Biochemist: The target is a START-like domain-containing protein from Bacteroidota. Its sequence: MSAYKKFTLEYGFKTTPRLLYTAISTPEGLSRWFADMVMTEEDDIFTFKWEDSEQKARLTRFKENEFVQFTWLDDERGERFIEMHIQNEPVSSEVALIITDHSEDIDLDFSQRIWDAQVKKLQRLFNA
The starting antibody Fv: VH: QVQLVQSGAEVKKPGASVKVSCKAFGYTFTDPAMHWVRQAPGQGLEWVGWIFMADDYARYAQKFQGRVTMTRDTSISTAYMELSRLRSDDTAVYYCARNLSMQTKSILAYWGQGTMVTVSS VL: DIQMTQSPSSVSASVGDRVTIACQASQSISDRLNWYQQRPGKAPQLLIYKASTLQSGVPSRFSGSGSGTDFTLTINSLQPEDFATYYCQQAKEYPLTFGGGTKLEIK

Predicted complex (target, then binder):
């Protein structure tokens, strides 16, 4: 992991933890915002497809209505993951989505901007 | 499929500016970055910079810093590169190129046909 | 900046031959190396990314190998459409940089 740096991002949602969890934990939910198509095998291997590429991850940690962690299968040490964590805002009725991801320095600006764009799609799913 | 179509050839005098366009088809324009790469006649490839399509953020090679501006218009799915204070050694074919996917950065998978910019005195 | 050095600068070969093209980085780029093919008067086309992964639609006669500083592109059983110029490109740090190119000519 020496080439990769961990970073976190936080986004607000006007929804319930249960509805947000469905969007971040299921193939159907993830395919509405995160990837073009999402498939599963053996209950814990997720294949994310974007146009002419795909990436596979194992759902390595999760807690219903709280978080999911996807660890990339192409990472030989099993250390590179994304984590999406749901928590209540202490002073509002909104929930927060905390994204943890990893990036090399060259890609950091790009990764953060991709998350901003993807999460905007997710926010629109809950916007009335 | 993904297709990038660039504006036509330009002839400019030293000191002028040129703005090359790159219109995108076959994908969601706002997701990946658009790179610009140039090739002087008989020479190799030189990276100019990229622009992130969702928020207009751009990064330029130091050599072009201060002379290049990259922009985009999402309403017509078009990216632009403007190069100012042109010199004869800016004569080149200018290509736009898109990343393979949102998750495969700096891999230039889809290329426009190129725009020849000739700078002559 | 990371400098990319390709060798040879040109090679003459016949249809059916096997050709190997080398690319060397001035410092380690791990597997962040892409290969492009450019036919005369055309834009470059992606062949291989991350050193060894073939782009969709690229024939299996193309292969890539290497990591760190030394990389190779191999073309098995050359076809008429393979006569072109080939460029490597590092994707480890900005500015992105290309090798000088290897022109593959028909004998």
């Amino acid at each position: 992991m020496s080439a990769y740096k961990k970073f976190t991002l936080e986004y607000g949602f006007k929804t319930t933890p249960r509805l947000l969890y469905t969007a971040i934990s299921t193939p159907e939910g993830l395919s509405r915002w995160f990837a073009d198509m999402v498939m599963t095998e053996e209950d814990d291997i997720f294949t994310f497809k974007w146009e002419d590429s795909e990436q596979k991850a194992r759902l390595t940690r999760f807690k219903e209505n709280e978080f999911v962690q996807f660890t990339w299968l192409d990472d030989e040490r099993g250390e590179r993951f994304i984590e999406m964590h749901i928590q209540n805002e202490p002073v509002s009725s909104e929930v927060a989505l905390i994204i943890t991801d990893h990036s090399e320095d060259i890609d950091l600006d790009f990764s953060q901007r991709i998350w901003d764009a993807q999460v905007k799609k997710l926010q629109r799913l809950f916007n009335a | 499929q993904v297709q990038l179509v660039q504006s036509g050839a330009e002839v400019k005098k030293p000191g002028a500016s040129v703005k090359v366009s790159c219109k995108a088809f076959g994908y969601t324009f706002t997701d990946p970055a658009m790179h610009w790469v140039r090739q002087a006649p008989g020479q190799g490839l030189e990276w100019v910079g990229w622009i992130f399509m969702a928020d207009d953020y751009a990064r330029y090679a130091q050599k072009f810093q201060g002379r290049v501006t990259m922009t985009r218009d999402t309403s017509i799915s078009t990216a632009y590169m403007e190069l100012s204070r042109l010199r004869s050694d800016d004569t080149a074919v200018y290509y736009c190129a898109r990343n393979l996917s949102m998750q495969t950065k700096s891999i230039l998978a889809y290329w426009g046909q190129g725009t020849m910019v000739t700078v002559s005195s | 900046d990371i400098q990319m050095t390709q060798s040879p600068s040109s090679v003459s070969a016949s249809v059916g031959d096997r050709v190997t093209i080398a690319c060397q980085a001035s410092q380690s780029i791990s597997d962040r190396l892409n290969w492009y093919q450019q036919r005369p008067g055309k834009a470059p086309q992606l062949l291989i990314y991350k050193a060894s992964t073939l782009q969709s639609g690229v024939p299996s006669r193309f292969s890539g190998s290497g990591s760190g500083t030394d990389f190779t592109l191999t073309i098995n059983s050359l076809q008429p459409e393979d006569f072109a110029t080939y460029y490597c490109q590092q994707a480890k740090e900005y500015p992105l940089t290309f090798g000088g190119g290897t022109k593959l000519e028909i004998k």
Where is the site?

Structural biologist: It spans a helical surface carrying Asp109, Phe110, Arg113 and Ile114, strand residues such as Trp50 and Ser53, and acidic loops. Target residues have no prefix, while H: and L: mark the antibody's heavy and light chains, each numbered sequentially. All structures and binding effects here are computed, not measured.

Biochemist: Is the H:Asp31Tyr variant a stronger or weaker binder than the start?

Structural biologist: Stronger, by prediction, so it becomes the running best. This CDR-H1 position trades a salt bridge with Lys121 for packing against Ala117 and Gln118. Covering that helical surface with a ring may outweigh both the bridge and the CDR-H3 contacts lost at Trp50, Glu51 and Ser53.

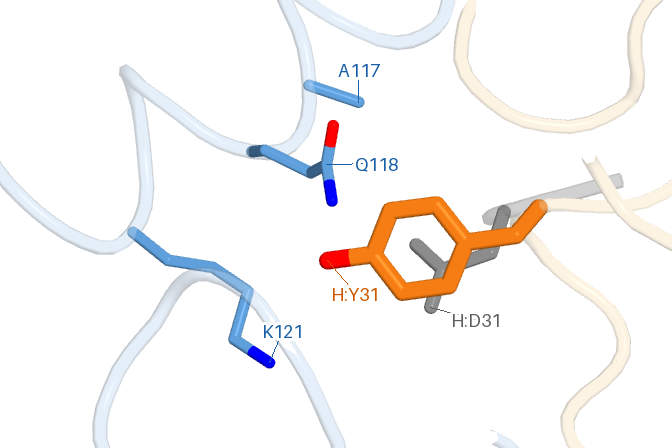
H:Asp31Tyr near Ala117, Gln118 and Lys121, with the old side chain gray, the new one orange and target residues blue. Here and below, any dashes link polar atoms that lie close in one sampled model; some don't hold up in repeat predictions, and the text doesn't count them.

Biochemist: Is L:Glu93Gln likely to hurt the interaction?

Structural biologist: No, predicted binding stays about the same, and the running best stands. Either side chain only grazes Ile106 from CDR-L3, so the charge seems to matter little.

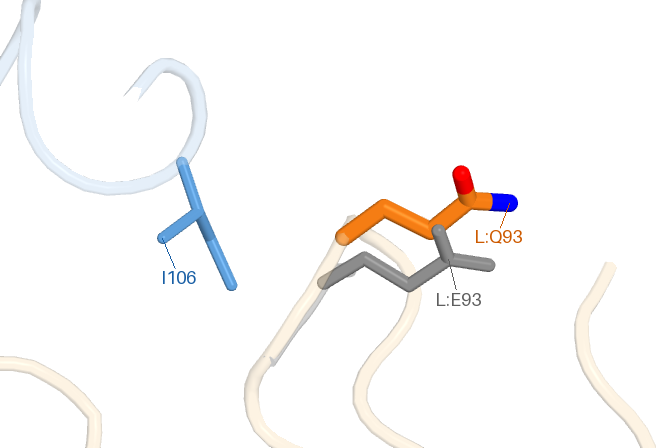
L:Glu93Gln beside Ile106.

Biochemist: Does H:Ser106Gly retain, exceed or fall short of the running best's binding?

Structural biologist: It is predicted to fall far short. This CDR-H3 serine only brushes Ile106 and Asp107, and the variant cannot be placed reliably, so contacts don't explain the loss. Glycine may make the loop too flexible.

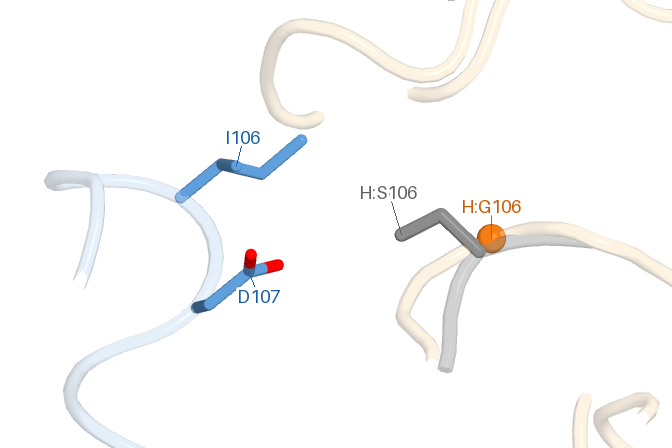
H:Ser106Gly laid onto the earlier design's pose, near Ile106 and Asp107.

Biochemist: Should H:Met102Pro/H:Lys105Ser be considered a downgrade?

Structural biologist: No, it is a large predicted upgrade, and both carry forward. In CDR-H3, proline keeps methionine's packing against Trp50 and Ile114 and may stiffen the loop. Lysine lay against Asp107 and Phe110; serine keeps the Phe110 contact and hydrogen-bonds to Asp107 through both backbone and side chain. H:Thr104 now also bonds to Asp107, H:Leu100 meets Ser53, and H:Arg98 regains its salt bridge with Glu51. Neither substitution can be credited alone.

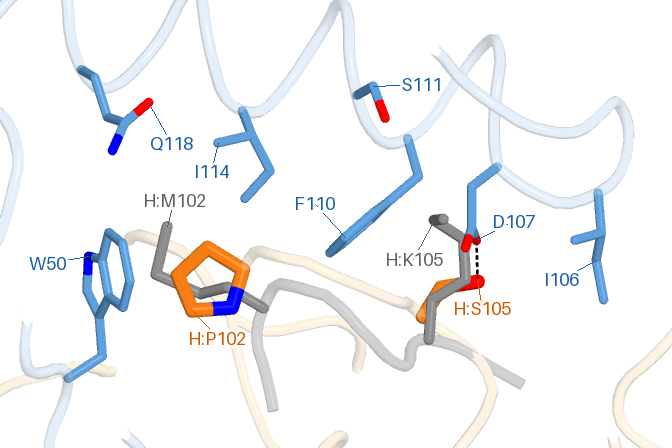
H:Met102Pro/H:Lys105Ser with Trp50, Asp107, Phe110 and Ile114.

Biochemist: With H:Thr104Leu, does binding drop?

Structural biologist: Yes, computed binding drops, so threonine stays. Leucine has no hydroxyl to bond with Asp107 and merely skims it and Phe110. Packing elsewhere on Ser53, Ile114 and Ala117 also goes, and a salt bridge gained between L:Arg32 and Asp107 apparently cannot compensate.

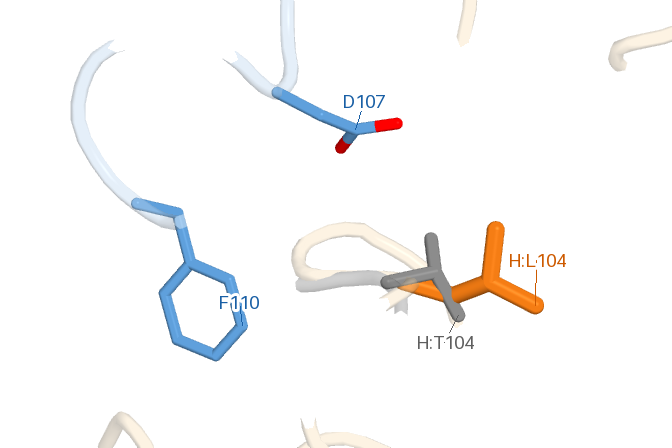
H:Thr104Leu beside Asp107 and Phe110.

Biochemist: Is H:Asp55Glu stronger or weaker than the running best?

Structural biologist: Neither; it is modelled as equivalent and isn't kept. Both acids pair with Arg113 from CDR-H2, so the extra length seems tolerated. A salt bridge between L:Lys50 and Asp74 appears without evident benefit.

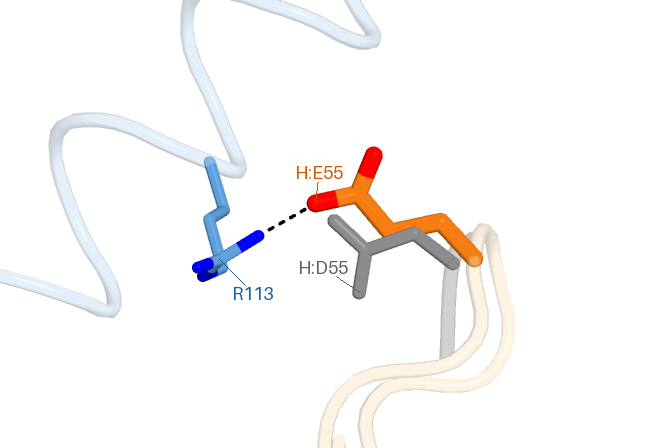
H:Asp55Glu beside Arg113.

Biochemist: Would H:Arg59Phe/H:Ser101Tyr hurt the interaction?

Structural biologist: Yes, the predicted damage is large. The CDR-H2 arginine lightly touched Ile106, and the CDR-H3 serine Ser53 and Phe110; neither aromatic replacement finds a lasting contact. H:Tyr57 loses Asp109 and H:Leu100 loses Ser53, although H:Arg98 gains Asp52. Added bulk may displace neighbours, but this round cannot assign the blame.

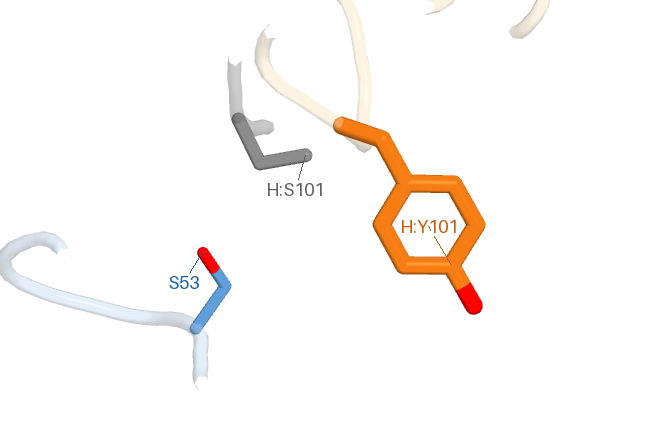
H:Ser101Tyr near Ser53.

Biochemist: Does H:Phe52Ala/H:Ser101Lys match, exceed or fall short of the running best?

Structural biologist: It falls short in the prediction. The CDR-H2 phenylalanine rested on Phe110, Arg113 and Ile114, whereas alanine reaches only Arg113. Lysine finds no stable partner, and the H:Thr104 bond to Asp107 disappears. Lost hydrophobic coverage is a plausible cause, though lysine may contribute.

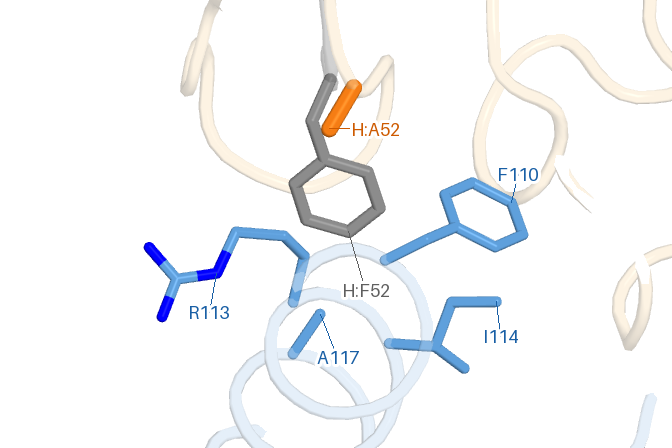
H:Phe52Ala with Phe110, Arg113, Ile114 and Ala117.

Biochemist: Is H:Ala54Val/H:Tyr57Val a downgrade?

Structural biologist: Yes, a predicted downgrade. In CDR-H2, H:Val54 packs against Arg113 and Ala117, where alanine only grazed Ala117. H:Val57 keeps Arg113 but gives up tyrosine's packing and hydrogen bond with Asp109. H:Arg59 also ends up near the like-charged Arg113, so repulsion may add to the cost of losing the ring.

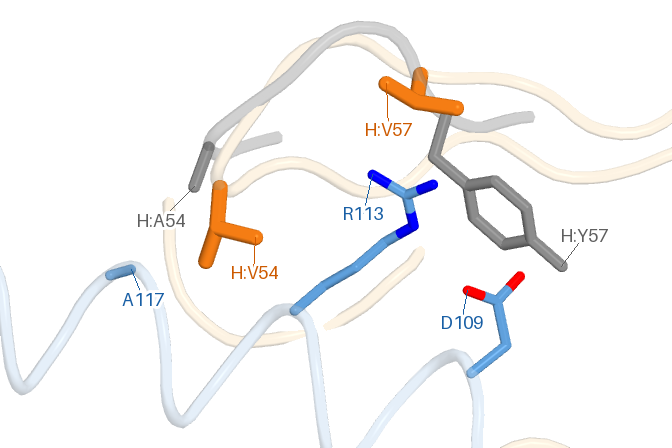
H:Ala54Val/H:Tyr57Val near Asp109, Arg113 and Ala117.

Biochemist: Does binding drop with H:Phe52Thr?

Structural biologist: Yes, it is expected to drop. Threonine retains Arg113 but loses Phe110 and Ile114, while H:Tyr57 lets go of Asp109 and H:Tyr31 of Ala117. As a lone substitution, it suggests that this position needs a larger hydrophobic side chain.

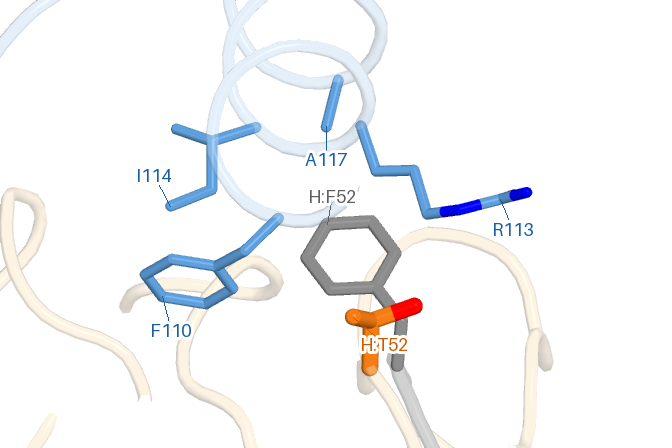
H:Phe52Thr with Phe110, Arg113, Ile114 and Ala117.

Biochemist: Which describes H:Phe52Leu/H:Ser101Gly, stronger or weaker?

Structural biologist: Neither; predicted binding is equivalent, and the running best is unchanged. Leucine loses Ile114 but holds Arg113 and, unlike alanine or threonine, Phe110, which may be the contact that matters. Glycine brushes Ser53 and Phe110 as serine did.

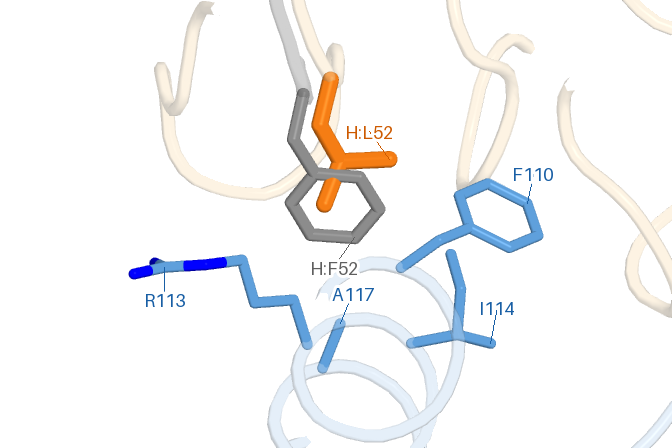
H:Phe52Leu with Phe110, Arg113, Ile114 and Ala117.

Biochemist: Is L:Lys50Arg/L:Lys92Glu likely to hurt?

Structural biologist: Yes, modelled binding weakens. In CDR-L2, arginine swaps a glancing contact with Asp74 for a salt bridge with Glu104. In CDR-L3, glutamate keeps only a light touch on Ile106, where lysine also brushed Ala3 and Glu104. L:Asp31 now sits near Glu104, and L:Arg32 loses its hydrogen bond to Tyr4. Extra negative charge may suit this acidic loop poorly, though neither substitution is isolated.

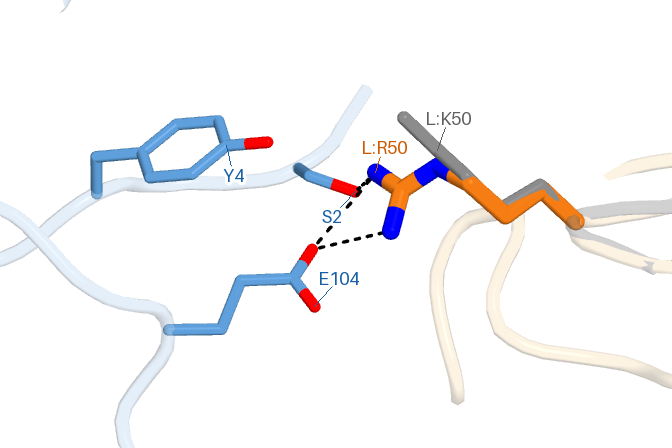
L:Lys50Arg near Ser2, Tyr4 and Glu104, with the old binder laid onto the new pose.

Biochemist: Does H:Thr104Ile/L:Tyr94Glu retain, exceed or fall short of the running best's binding?

Structural biologist: It is computed to fall short. Isoleucine is branched like threonine but loses the hydrogen bond to Asp107, a likely cost given the leucine result. The CDR-L3 glutamate rests on Ile106 as tyrosine did, though its charge could contribute, as could L:Lys50 approaching Arg80.

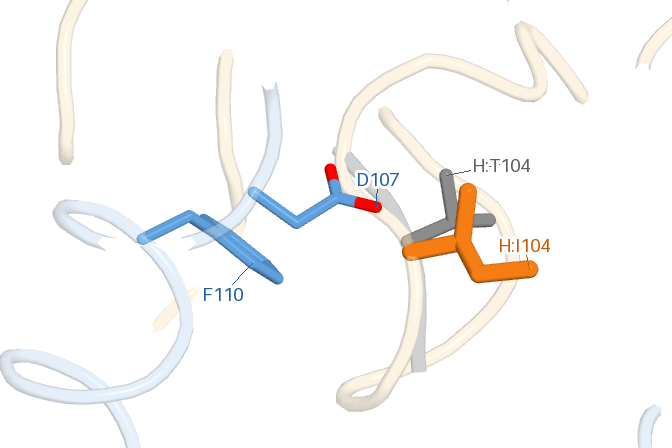
H:Thr104Ile beside Asp107 and Phe110.

Biochemist: Should H:Gln103Lys/H:Thr104Ile count as a downgrade?

Structural biologist: Yes, by prediction. Glutamine packed against Gln55, whereas lysine makes only faint contacts, including Asp101, Asp107 and Trp115. Isoleucine again forfeits the Asp107 bond, a loss shared by all the threonine replacements, so lysine's own effect is unclear.

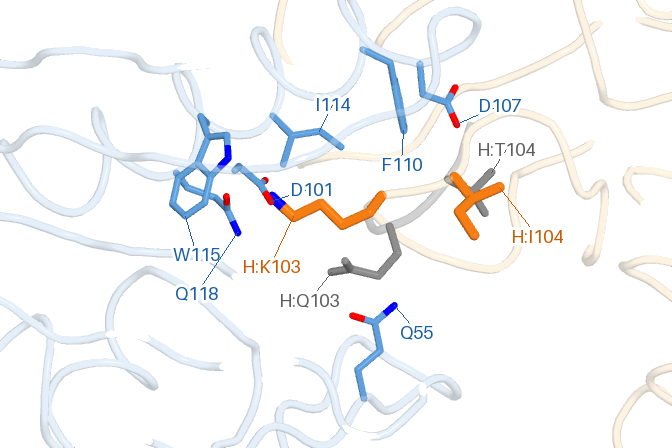
H:Gln103Lys/H:Thr104Ile with Gln55, Asp101, Asp107, Phe110 and Trp115.

Biochemist: With H:Tyr57Phe, does binding drop?

Structural biologist: No, predicted binding holds steady, and tyrosine stays. Phenylalanine loses the Asp109 contacts but still lies against Arg113, while H:Phe29 picks up Trp50 and Glu51. The hydroxyl seems dispensable, unless that added packing masks its loss.

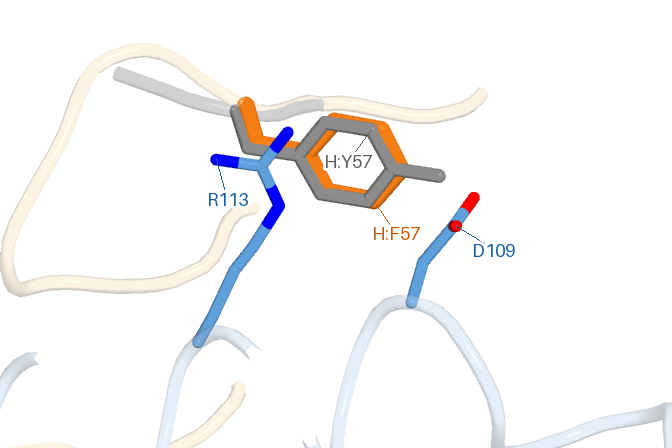
H:Tyr57Phe beside Asp109 and Arg113.

Biochemist: Is H:Phe29Ser/H:Ser101Asn stronger or weaker than the running best?

Structural biologist: It is predicted to be stronger, and both are kept. The CDR-H1 phenylalanine had no consistent contact; serine hydrogen-bonds to Asp36 and Lys121 and packs against the latter. In CDR-H3, asparagine replaces faint contacts with packing on Trp50 and Ser53 and a hydrogen bond to Ser53. Both compact side chains find polar partners, so either could account for the gain.

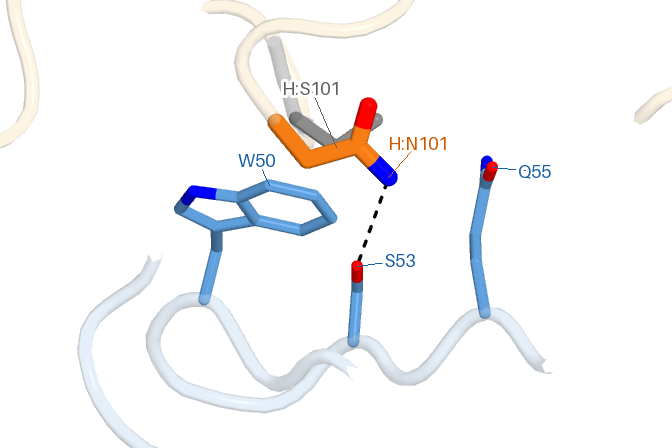
H:Ser101Asn with Trp50, Ser53 and Gln55.

Biochemist: Which design is best overall?

Structural biologist: H:Phe29Ser/H:Asp31Tyr/H:Ser101Asn/H:Met102Pro/H:Lys105Ser, which has a confidently modelled interface and far better predicted binding than the start. Its sequence: VH: QVQLVQSGAEVKKPGASVKVSCKAFGYTSTYPAMHWVRQAPGQGLEWVGWIFMADDYARYAQKFQGRVTMTRDTSISTAYMELSRLRSDDTAVYYCARNLNPQTSSILAYWGQGTMVTVSS VL: DIQMTQSPSSVSASVGDRVTIACQASQSISDRLNWYQQRPGKAPQLLIYKASTLQSGVPSRFSGSGSGTDFTLTINSLQPEDFATYYCQQAKEYPLTFGGGTKLEIK

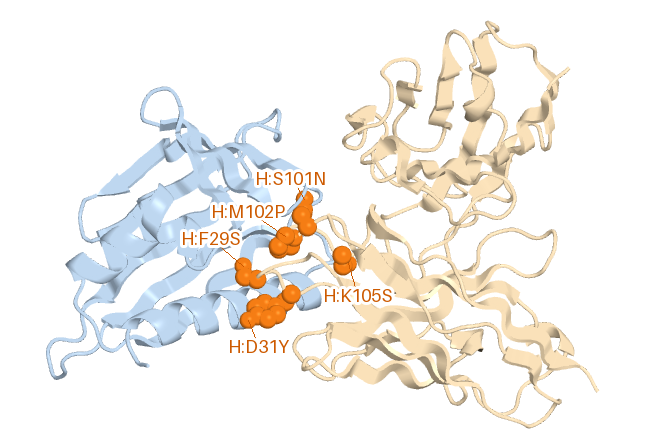
The whole final complex, with the target pale blue, the binder pale orange and side chains that differ from the start as orange spheres.

Biochemist: What does this target want from a binder?

Structural biologist: The predictions favor hydrophobic coverage of the helical surface: phenylalanine, or perhaps leucine, at H:52 over Phe110, tyrosine at H:31 on Ala117, and an aromatic ring at H:57 against Arg113, which also pairs with either acid at H:55. In the best design, H:Pro102 spans Trp50 and Ile114.

Around that patch, they favor compact hydrogen-bonding residues: H:Thr104 and H:Ser105 at Asp107, H:Asn101 at Ser53, and H:Ser29 at Asp36 and Lys121. Of these, only threonine is supported by a lone substitution. Positive light-chain residues complement Asp74 and Glu104.

They argue against small side chains at H:52, hydrophobic ones at H:104 and glycine at H:106. With less certainty, because the substitutions came in pairs, they also disfavor tyrosine or lysine at H:101 and added acids in CDR-L3.